Designing a minibinder against nitrogen regulatory protein P-II

The binder, a 94-residue miniprotein, covered a surface of nitrogen regulatory protein P-II made of a short helix, neighbouring strands and several loops, where charged side chains mingled with hydrophobic ones. Nothing here was made or assayed; all structures and effects on binding were computed.

Target: MGNQMKIVMAIIKPFKLDEVREALTGVGIQGLTVTEVKGYGRQKGHTEIYRGTEYAVSFLPKLKIEIAVPSDVVDKAVEAIASAAKTGQIGDGKIFVYSIEQAVRIRTGETNTEAL

Starting binder: GPFKFRVKLDPATRFLTAVEAILHEHGVESEDVILKASRYLATASEREALELLREHYRKLADKSPENAKALKAIEAAIEAFDNGELSKYDYDNQ

Predicted structure:
């Protein structure tokens, strides 16, 4: 009953977004949420004063991707994201997987795996 | 059951995303370059930020192959910007 569904969350370099979307489509995953986030950069000791946004220049733009999938799809999803997002450079990001307690499709009221 | 949401990236993020894609195409490690570009954008235009990057890496280009590659990538980014082609390097135009 529990652990039938997972969120796969990835922090990726933004220019990899379309490649990740295509890879996920290739394994049957159509929907995803994208959020703009900031990652902490290696040059945290560089401080510049401009218009009160001193700490903004220490952060790098990244994208957070979230998908909700049945648990038996997780390995495929993780592999698709990791392969598509990889450049081999510092800052390629990370993937986290965590359990969904309940899912509800707002339009229909479908629950759990039927809402995915 | 797909949840489909799209988030429009702000202009600075779109600019930096395109520059990072060009750096990657040239085999350049991008984080330090993008961090500098982000700092320049705090007080400069996008075009000015690219000029500041070019000036910085011109001073360093003969110090290592990595810096020479960075300079070439930045020159490509300037050319793309000046030709109105920088948008082809972000996800909105694929």
């Amino acid at each position: 009953m529990g652990n039938q569904m997972k969120i796969v969350m990835a922090i990726i370099k933004p220019f990899k977004l379309d490649e990740v979307r295509e890879a996920l489509t290739g394994v049957g995953i159509q929907g995803l949420t994208v959020t703009e986030v900031k990652g902490y950069g290696r040059q945290k000791g560089h401080t510049e004063i401009y218009r009160g946004t001193e700490y903004a220049v220490s952060f790098l733009p990244k994208l957070k991707i979230e998908i909700a999938v049945p648990s038996d799809v997780v390995d495929k999803a993780v592999e698709a994201i990791a392969s598509a997002a990889k450049t081999g450079q510092i800052g390629d990001g990370k993937i986290f997987v965590y359990s969904i307690e309940q899912a509800v499709r707002i339009r229909t009221g479908e629950t759990n795996t039927e809402a995915l | 059951g797909p949840f489909k949401f799209r988030v429009k990236l702000d202009p600075a993020t779109r600019f930096l995303t395109a520059v990072e894609a060009i750096l990657h195409e040239h085999g350049v490690e991008s984080e330090d370059v993008i961090l500098k570009a982000s700092r320049y954008l705090a007080t400069a235009s996008e075009r000015e930020a690219l000029e500041l990057l070019r000036e910085h890496y011109r001073k360093l280009a003969d110090k290592s192959p990595e810096n020479a590659k960075a300079l070439k990538a930045i020159e490509a980014a300037i050319e793309a910007f000046d030709n109105g082609e920088l948008s082809k390097y972000d996800y909105d135009n694929q």

Each mutant was built on the reference, the best design up to that point, and compared with it. All swaps were in the binder, and target residues are marked as such.

1. T17A shortened a first-helix residue lying against target P14 and F15, and D90A removed an acid with no steady contact. The pair was predicted to make a stronger binder and became the reference. A17 kept both contacts, while A90 grazed target D18. Alanine may have suited the hydrophobic patch, or losing an acid near target D18 may have helped.

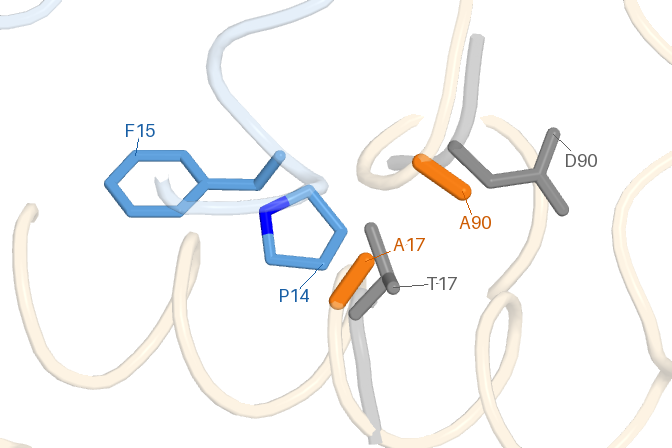
T17A and D90A with target P14 and F15; close-ups show old side chains in gray, new ones in orange and target residues in blue. These views use one predicted model apiece and draw its polar contacts as dashes; the discussion ignores those that don't recur across predictions.

2. E20I replaced a glutamate that formed a salt bridge with target K13 and touched target F15; Y91K replaced a tyrosine against target D18. The changes seemed to hurt predicted binding badly and were dropped. No reliable complex emerged. Isoleucine cannot pair with lysine, a plausible cause, though Y91K may have contributed.

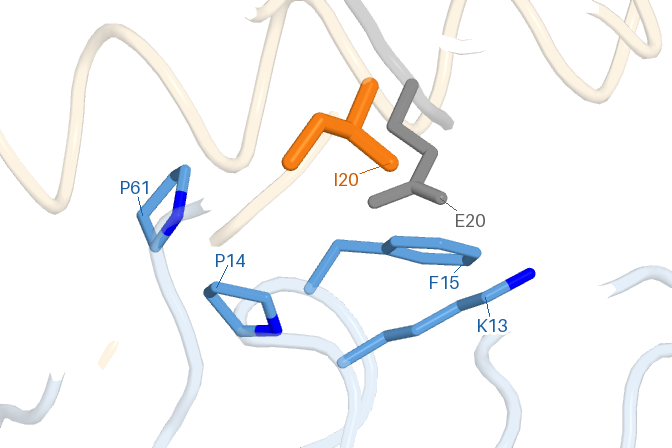
E20I with target K13, P14, F15 and P61.

3. A21Y enlarged a residue resting on target F15, and A44P altered a loop with no lasting target contact. The pair appeared detrimental to modelled binding and was discarded. Y21 still touched target F15 but found no new partner. The ring may have crowded that spot, or proline may have strained the loop.

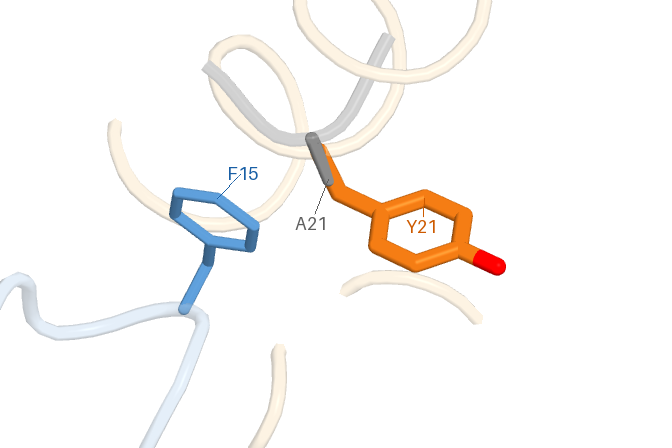
A21Y with target F15.

4. L9I, L16D and E31P replaced L9, against target E36 and L63; L16, against target P61; and E31, which touched target L60 and I90 and paired with target K62. The predicted interaction was severely undermined, and the reference stood. The mutant could not be placed confidently. A charge on a hydrophobic contact and a proline in the second helix were both plausible causes.

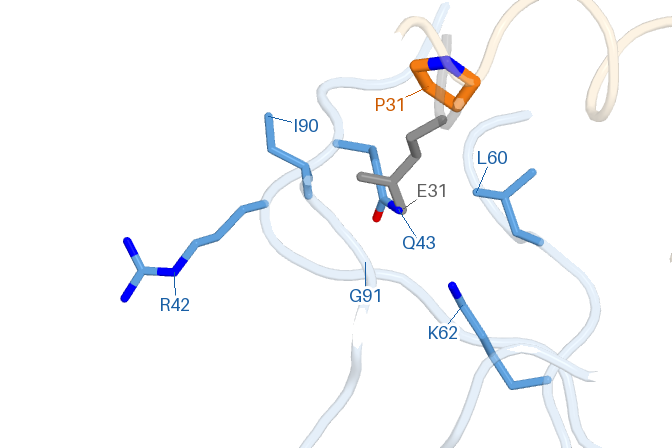
E31P with target L60, K62 and I90.

5. L9F changed the leucine beside target E36 and L63, and E29K reversed a charge at the edge of target Q89. The mutant was predicted to bind about equally well and was not kept. F9 additionally reached target L17 and V34, but binder T13 lost its hydrogen bond to target E36, perhaps cancelling any gain.

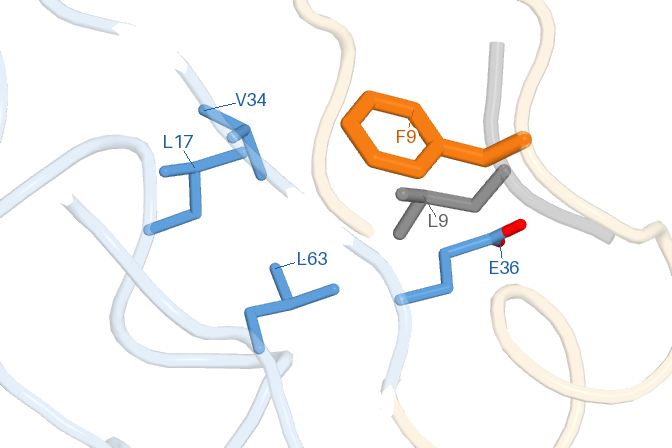
L9F with target L17, V34, E36 and L63.

6. S30D and R39D replaced second-helix residues hydrogen-bonded to target Q89 and the backbone of target V57, respectively. The changes seemed to hurt predicted binding and were dropped. D30 made no steady contact, and D39 merely rested against target V57. The lost bonds or the added negative charge could have been responsible.

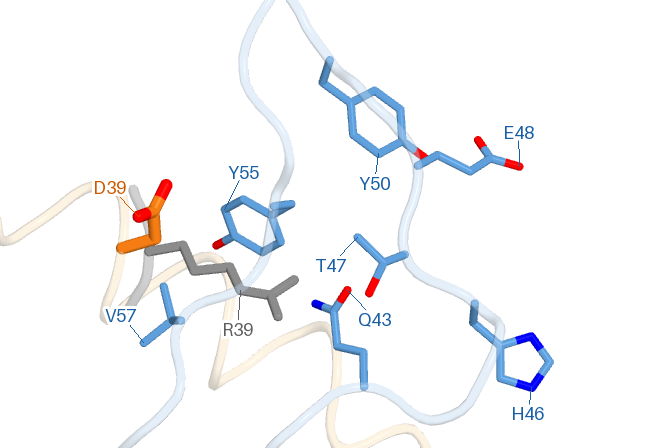
R39D with target E48, Y55 and V57.

7. L16M, E20M and I34Q changed the residues contacting target P61, target K13 and F15, and target L60, respectively. They appeared detrimental to computed binding, and the reference stood. The binder shifted, and its S30 lost hydrogen bonds to target Q89. M20 spread over target P14, F15, L60 and P61, but this extra packing apparently could not offset the lost polar contacts, including the salt bridge.

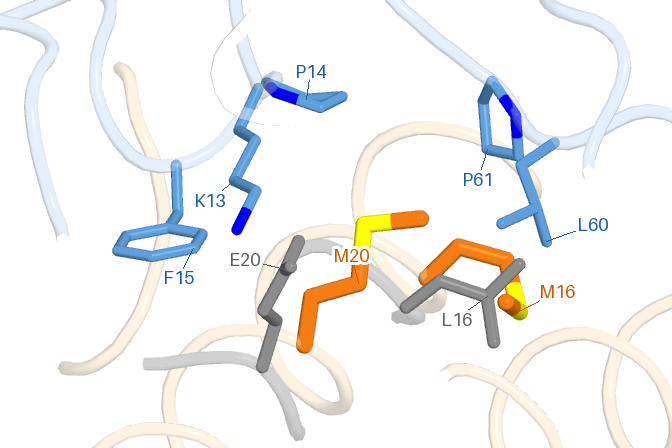
E20M and L16M with target K13, P14, F15, L60 and P61.

8. H24Y replaced a histidine against target F15 and T87, and K63E reversed a charge away from the interface. The modelled interaction was strengthened, and both swaps entered the reference. Y24 kept the same partners, and binder R39 now touched target Y55. The larger ring may have covered target F15 better, though an indirect effect of K63E remained possible.

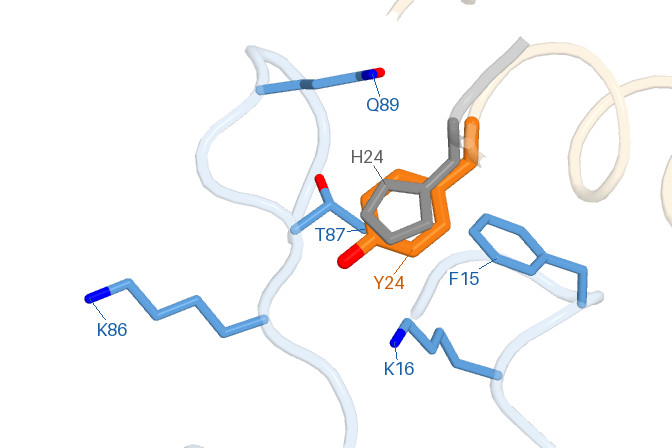
H24Y with target F15, T87 and Q89.

9. E20S removed the acid paired with target K13, and L35P replaced a second-helix leucine against target S58 and L60. The mutant was predicted to be a far weaker binder and was discarded. It had no dependable binding arrangement. Serine could not supply the charge, and proline probably disrupted the helix.

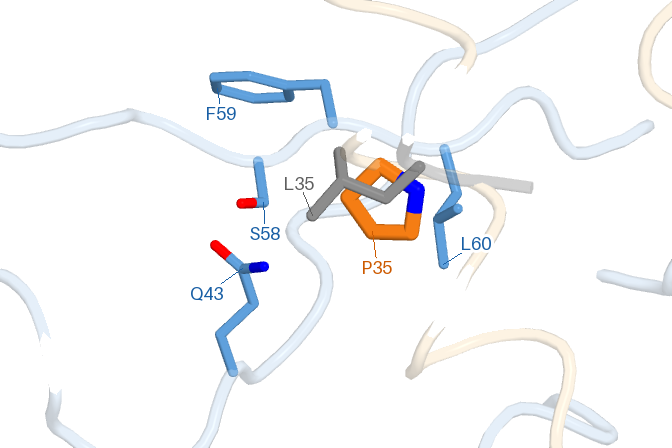
L35P with target S58, F59 and L60.

10. E31Y replaced a glutamate that paired with target K13 and K62 and touched target L60 and I90; Y91R changed the residue against target D18. Together they seemed to do little to predicted binding and were not kept. Y31 lay against target Q43 and L60, while R91 skimmed target L17 and D18. The E31 salt bridges were apparently dispensable.

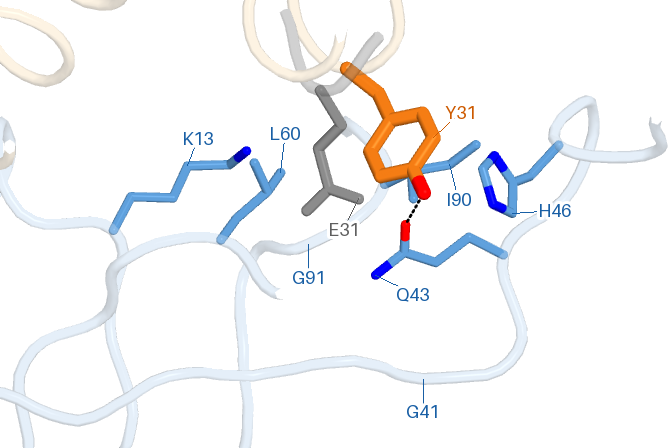
E31Y with target K13, Q43, L60 and I90.

11. E20D shortened the acid at target K13, R39G removed a side chain touching target Y55, and D92G replaced a residue whose backbone bonded to target D18. The set appeared beneficial to modelled binding and became the reference. D20 kept the salt bridge, G39 made only glancing contacts, and G92 formed a backbone hydrogen bond with target F15. Binder L16, L35 and S38 all gained contact with target F59, suggesting a closer fit that outweighed E31 losing target K62 and I90. No single swap could be credited.

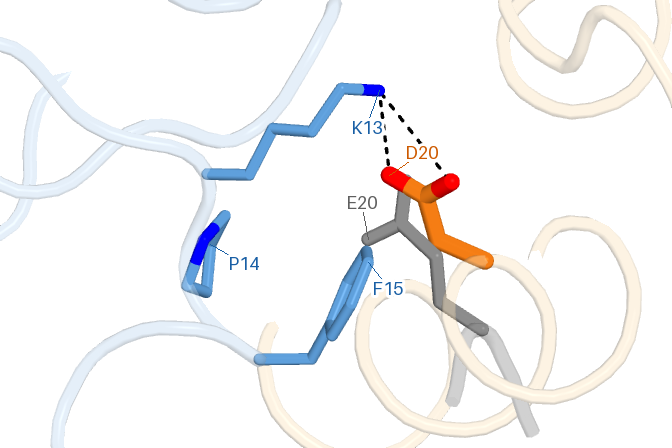
E20D with target K13, P14 and F15.

12. L9Y, A21D and L35Y changed L9, against target E36 and L63; A21, against target F15; and L35, against target S58, F59 and L60. The predicted interaction was badly undermined, and the reference stood. Y35 made new hydrogen bonds to the target backbone, but it and binder L16 lost target F59, while Y9 lost target L63. Those losses, or the acid against target F15, probably outweighed the new bonds.

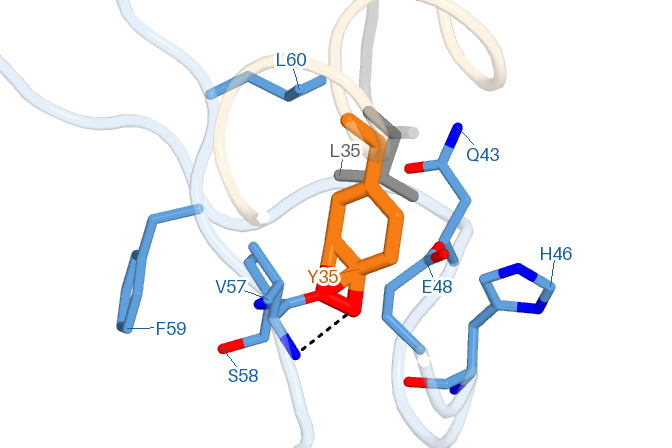
L35Y with target H46, V57, S58, F59 and L60.

13. L9M changed the leucine at target E36 and L63, and V28A trimmed a loop residue whose backbone bonded to target Q89. The mutant was predicted to be about as good a binder and was not kept. M9 retained target L63 and traded target E36 for P14. A28 kept its bond, which presumably needed no particular side chain.

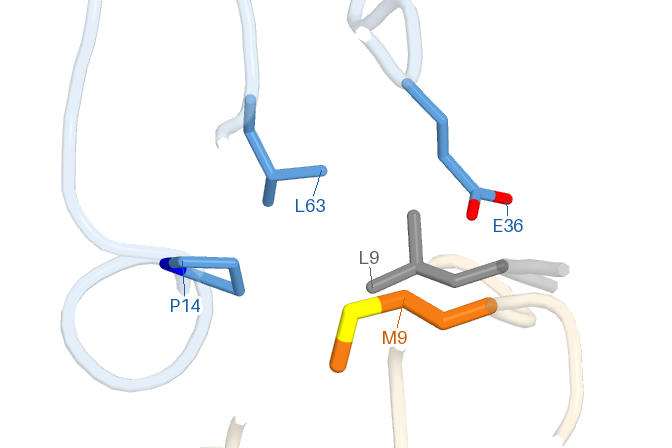
L9M with target P14, E36 and L63.

14. K8P, D10S and T13H all lay near target E36: K8 brushed it, D10 bonded to it through the backbone despite their like charges, and T13 hydrogen-bonded to it while touching target P14 and P61. The changes seemed to help predicted binding and entered the reference. S10 added a side-chain hydrogen bond to target E36, H13 bonded to the backbone of target V37 and K62, and P8 remained peripheral. Relieved repulsion and the new bonds were likely contributors.

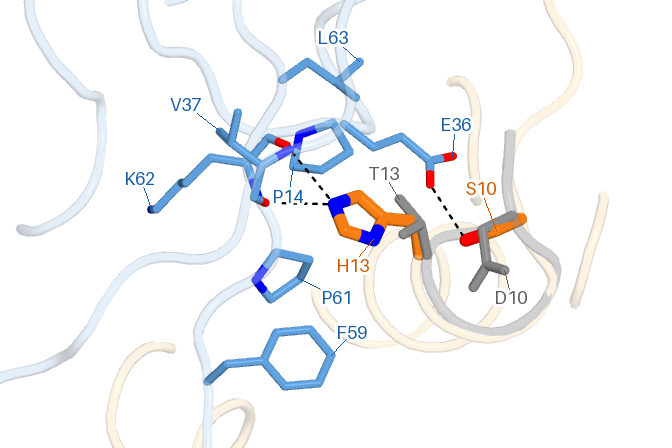
T13H and D10S with target E36, V37, P61 and K62.

15. D32E lengthened a residue with no steady contact, A90V enlarged one grazing target P14 and F15, and N93H replaced one grazing target D18. They appeared largely inconsequential for computed binding and were not kept. The new side chains made faint contact at most. Binder G92 lost its bond to target F15, suggesting that the tail contributed little.

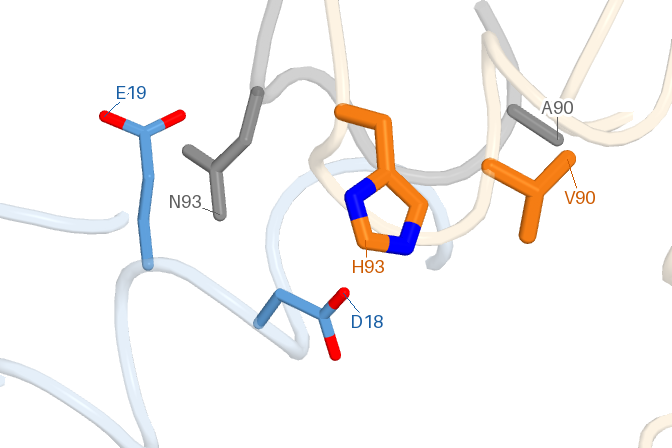
A90V and N93H with target D18 and E19.

16. A17Y enlarged the alanine against target P14, E29Y replaced a residue touching target Q89, and D32K reversed a charge with no steady partner. The modelled interaction was severely undermined, and the reference stood. No credible complex was found. Tyrosine at position 17 may have been too bulky, although the other swaps were not ruled out.

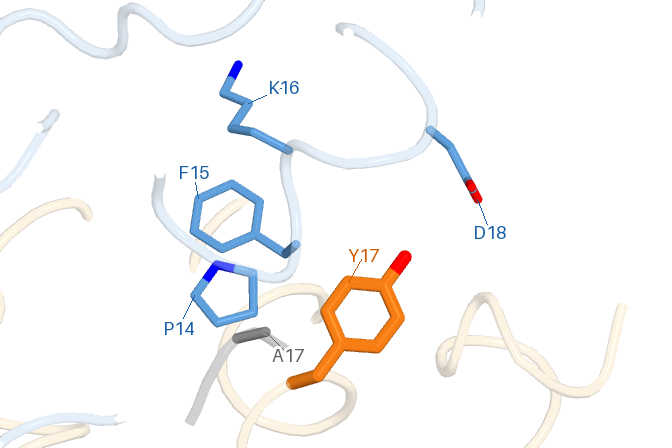
A17Y with target P14 and F15.

17. F3W, R6E and L35K changed F3, against target D18, R21 and E22; R6, paired with target D18; and L35, against target S58, F59 and L60. The mutant was predicted to be a much weaker binder and was discarded. W3 moved to target G31, L32 and T33, E6 lost the salt bridge, and K35 lost target F59. Any of these could have mattered.

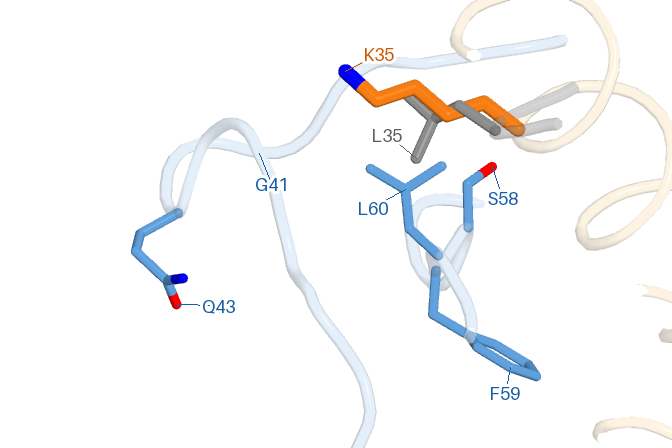
L35K with target S58, F59 and L60.

The best design was mutant 14, carrying K8P, D10S, T13H, T17A, E20D, H24Y, R39G, K63E, D90A and D92G. It was predicted to bind far better than the starting design, with a confidently modelled interface.

Final binder: GPFKFRVPLSPAHRFLAAVDAILYEHGVESEDVILKASGYLATASEREALELLREHYRKLADESPENAKALKAIEAAIEAFDNGELSKYAYGNQ

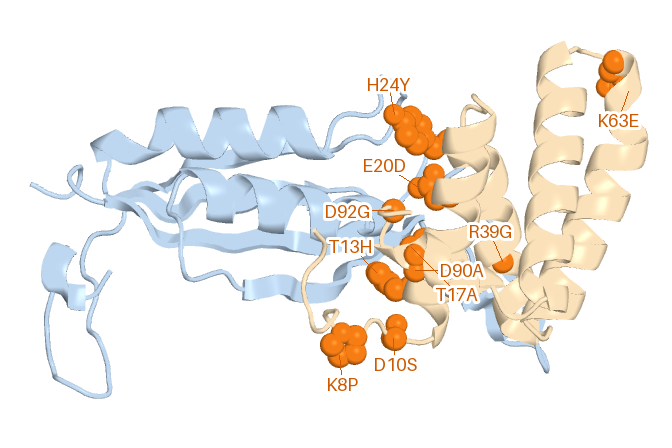
The final complex, with the target in pale blue, the binder in pale orange and side chains that differ from the start as orange spheres.

Because the swaps came in groups, the preferences at individual positions remained inferences. The predictions favored an acid at binder position 20 to pair with target K13, small residues at 17 and 21 against target P14 and F15, and tyrosine at 24 over target F15. They favored hydrophobic L16, I34 and L35 along target F59, L60 and P61, with glycine at 39. Near target E36 they favored neutral hydrogen-bonding residues, serine at 10 and histidine at 13. Binder S30 and R6, last seen bonding to target K13 and D18 respectively, looked worth keeping. Position 9 tolerated leucine, methionine or phenylalanine against target L63, and the C-terminal tail was fairly permissive. The predictions disfavored mutants that removed the acid at 20, put bulk at 17 or 21, placed proline at 31 or 35, or brought charge onto the hydrophobic contacts at 16, 21 and 35.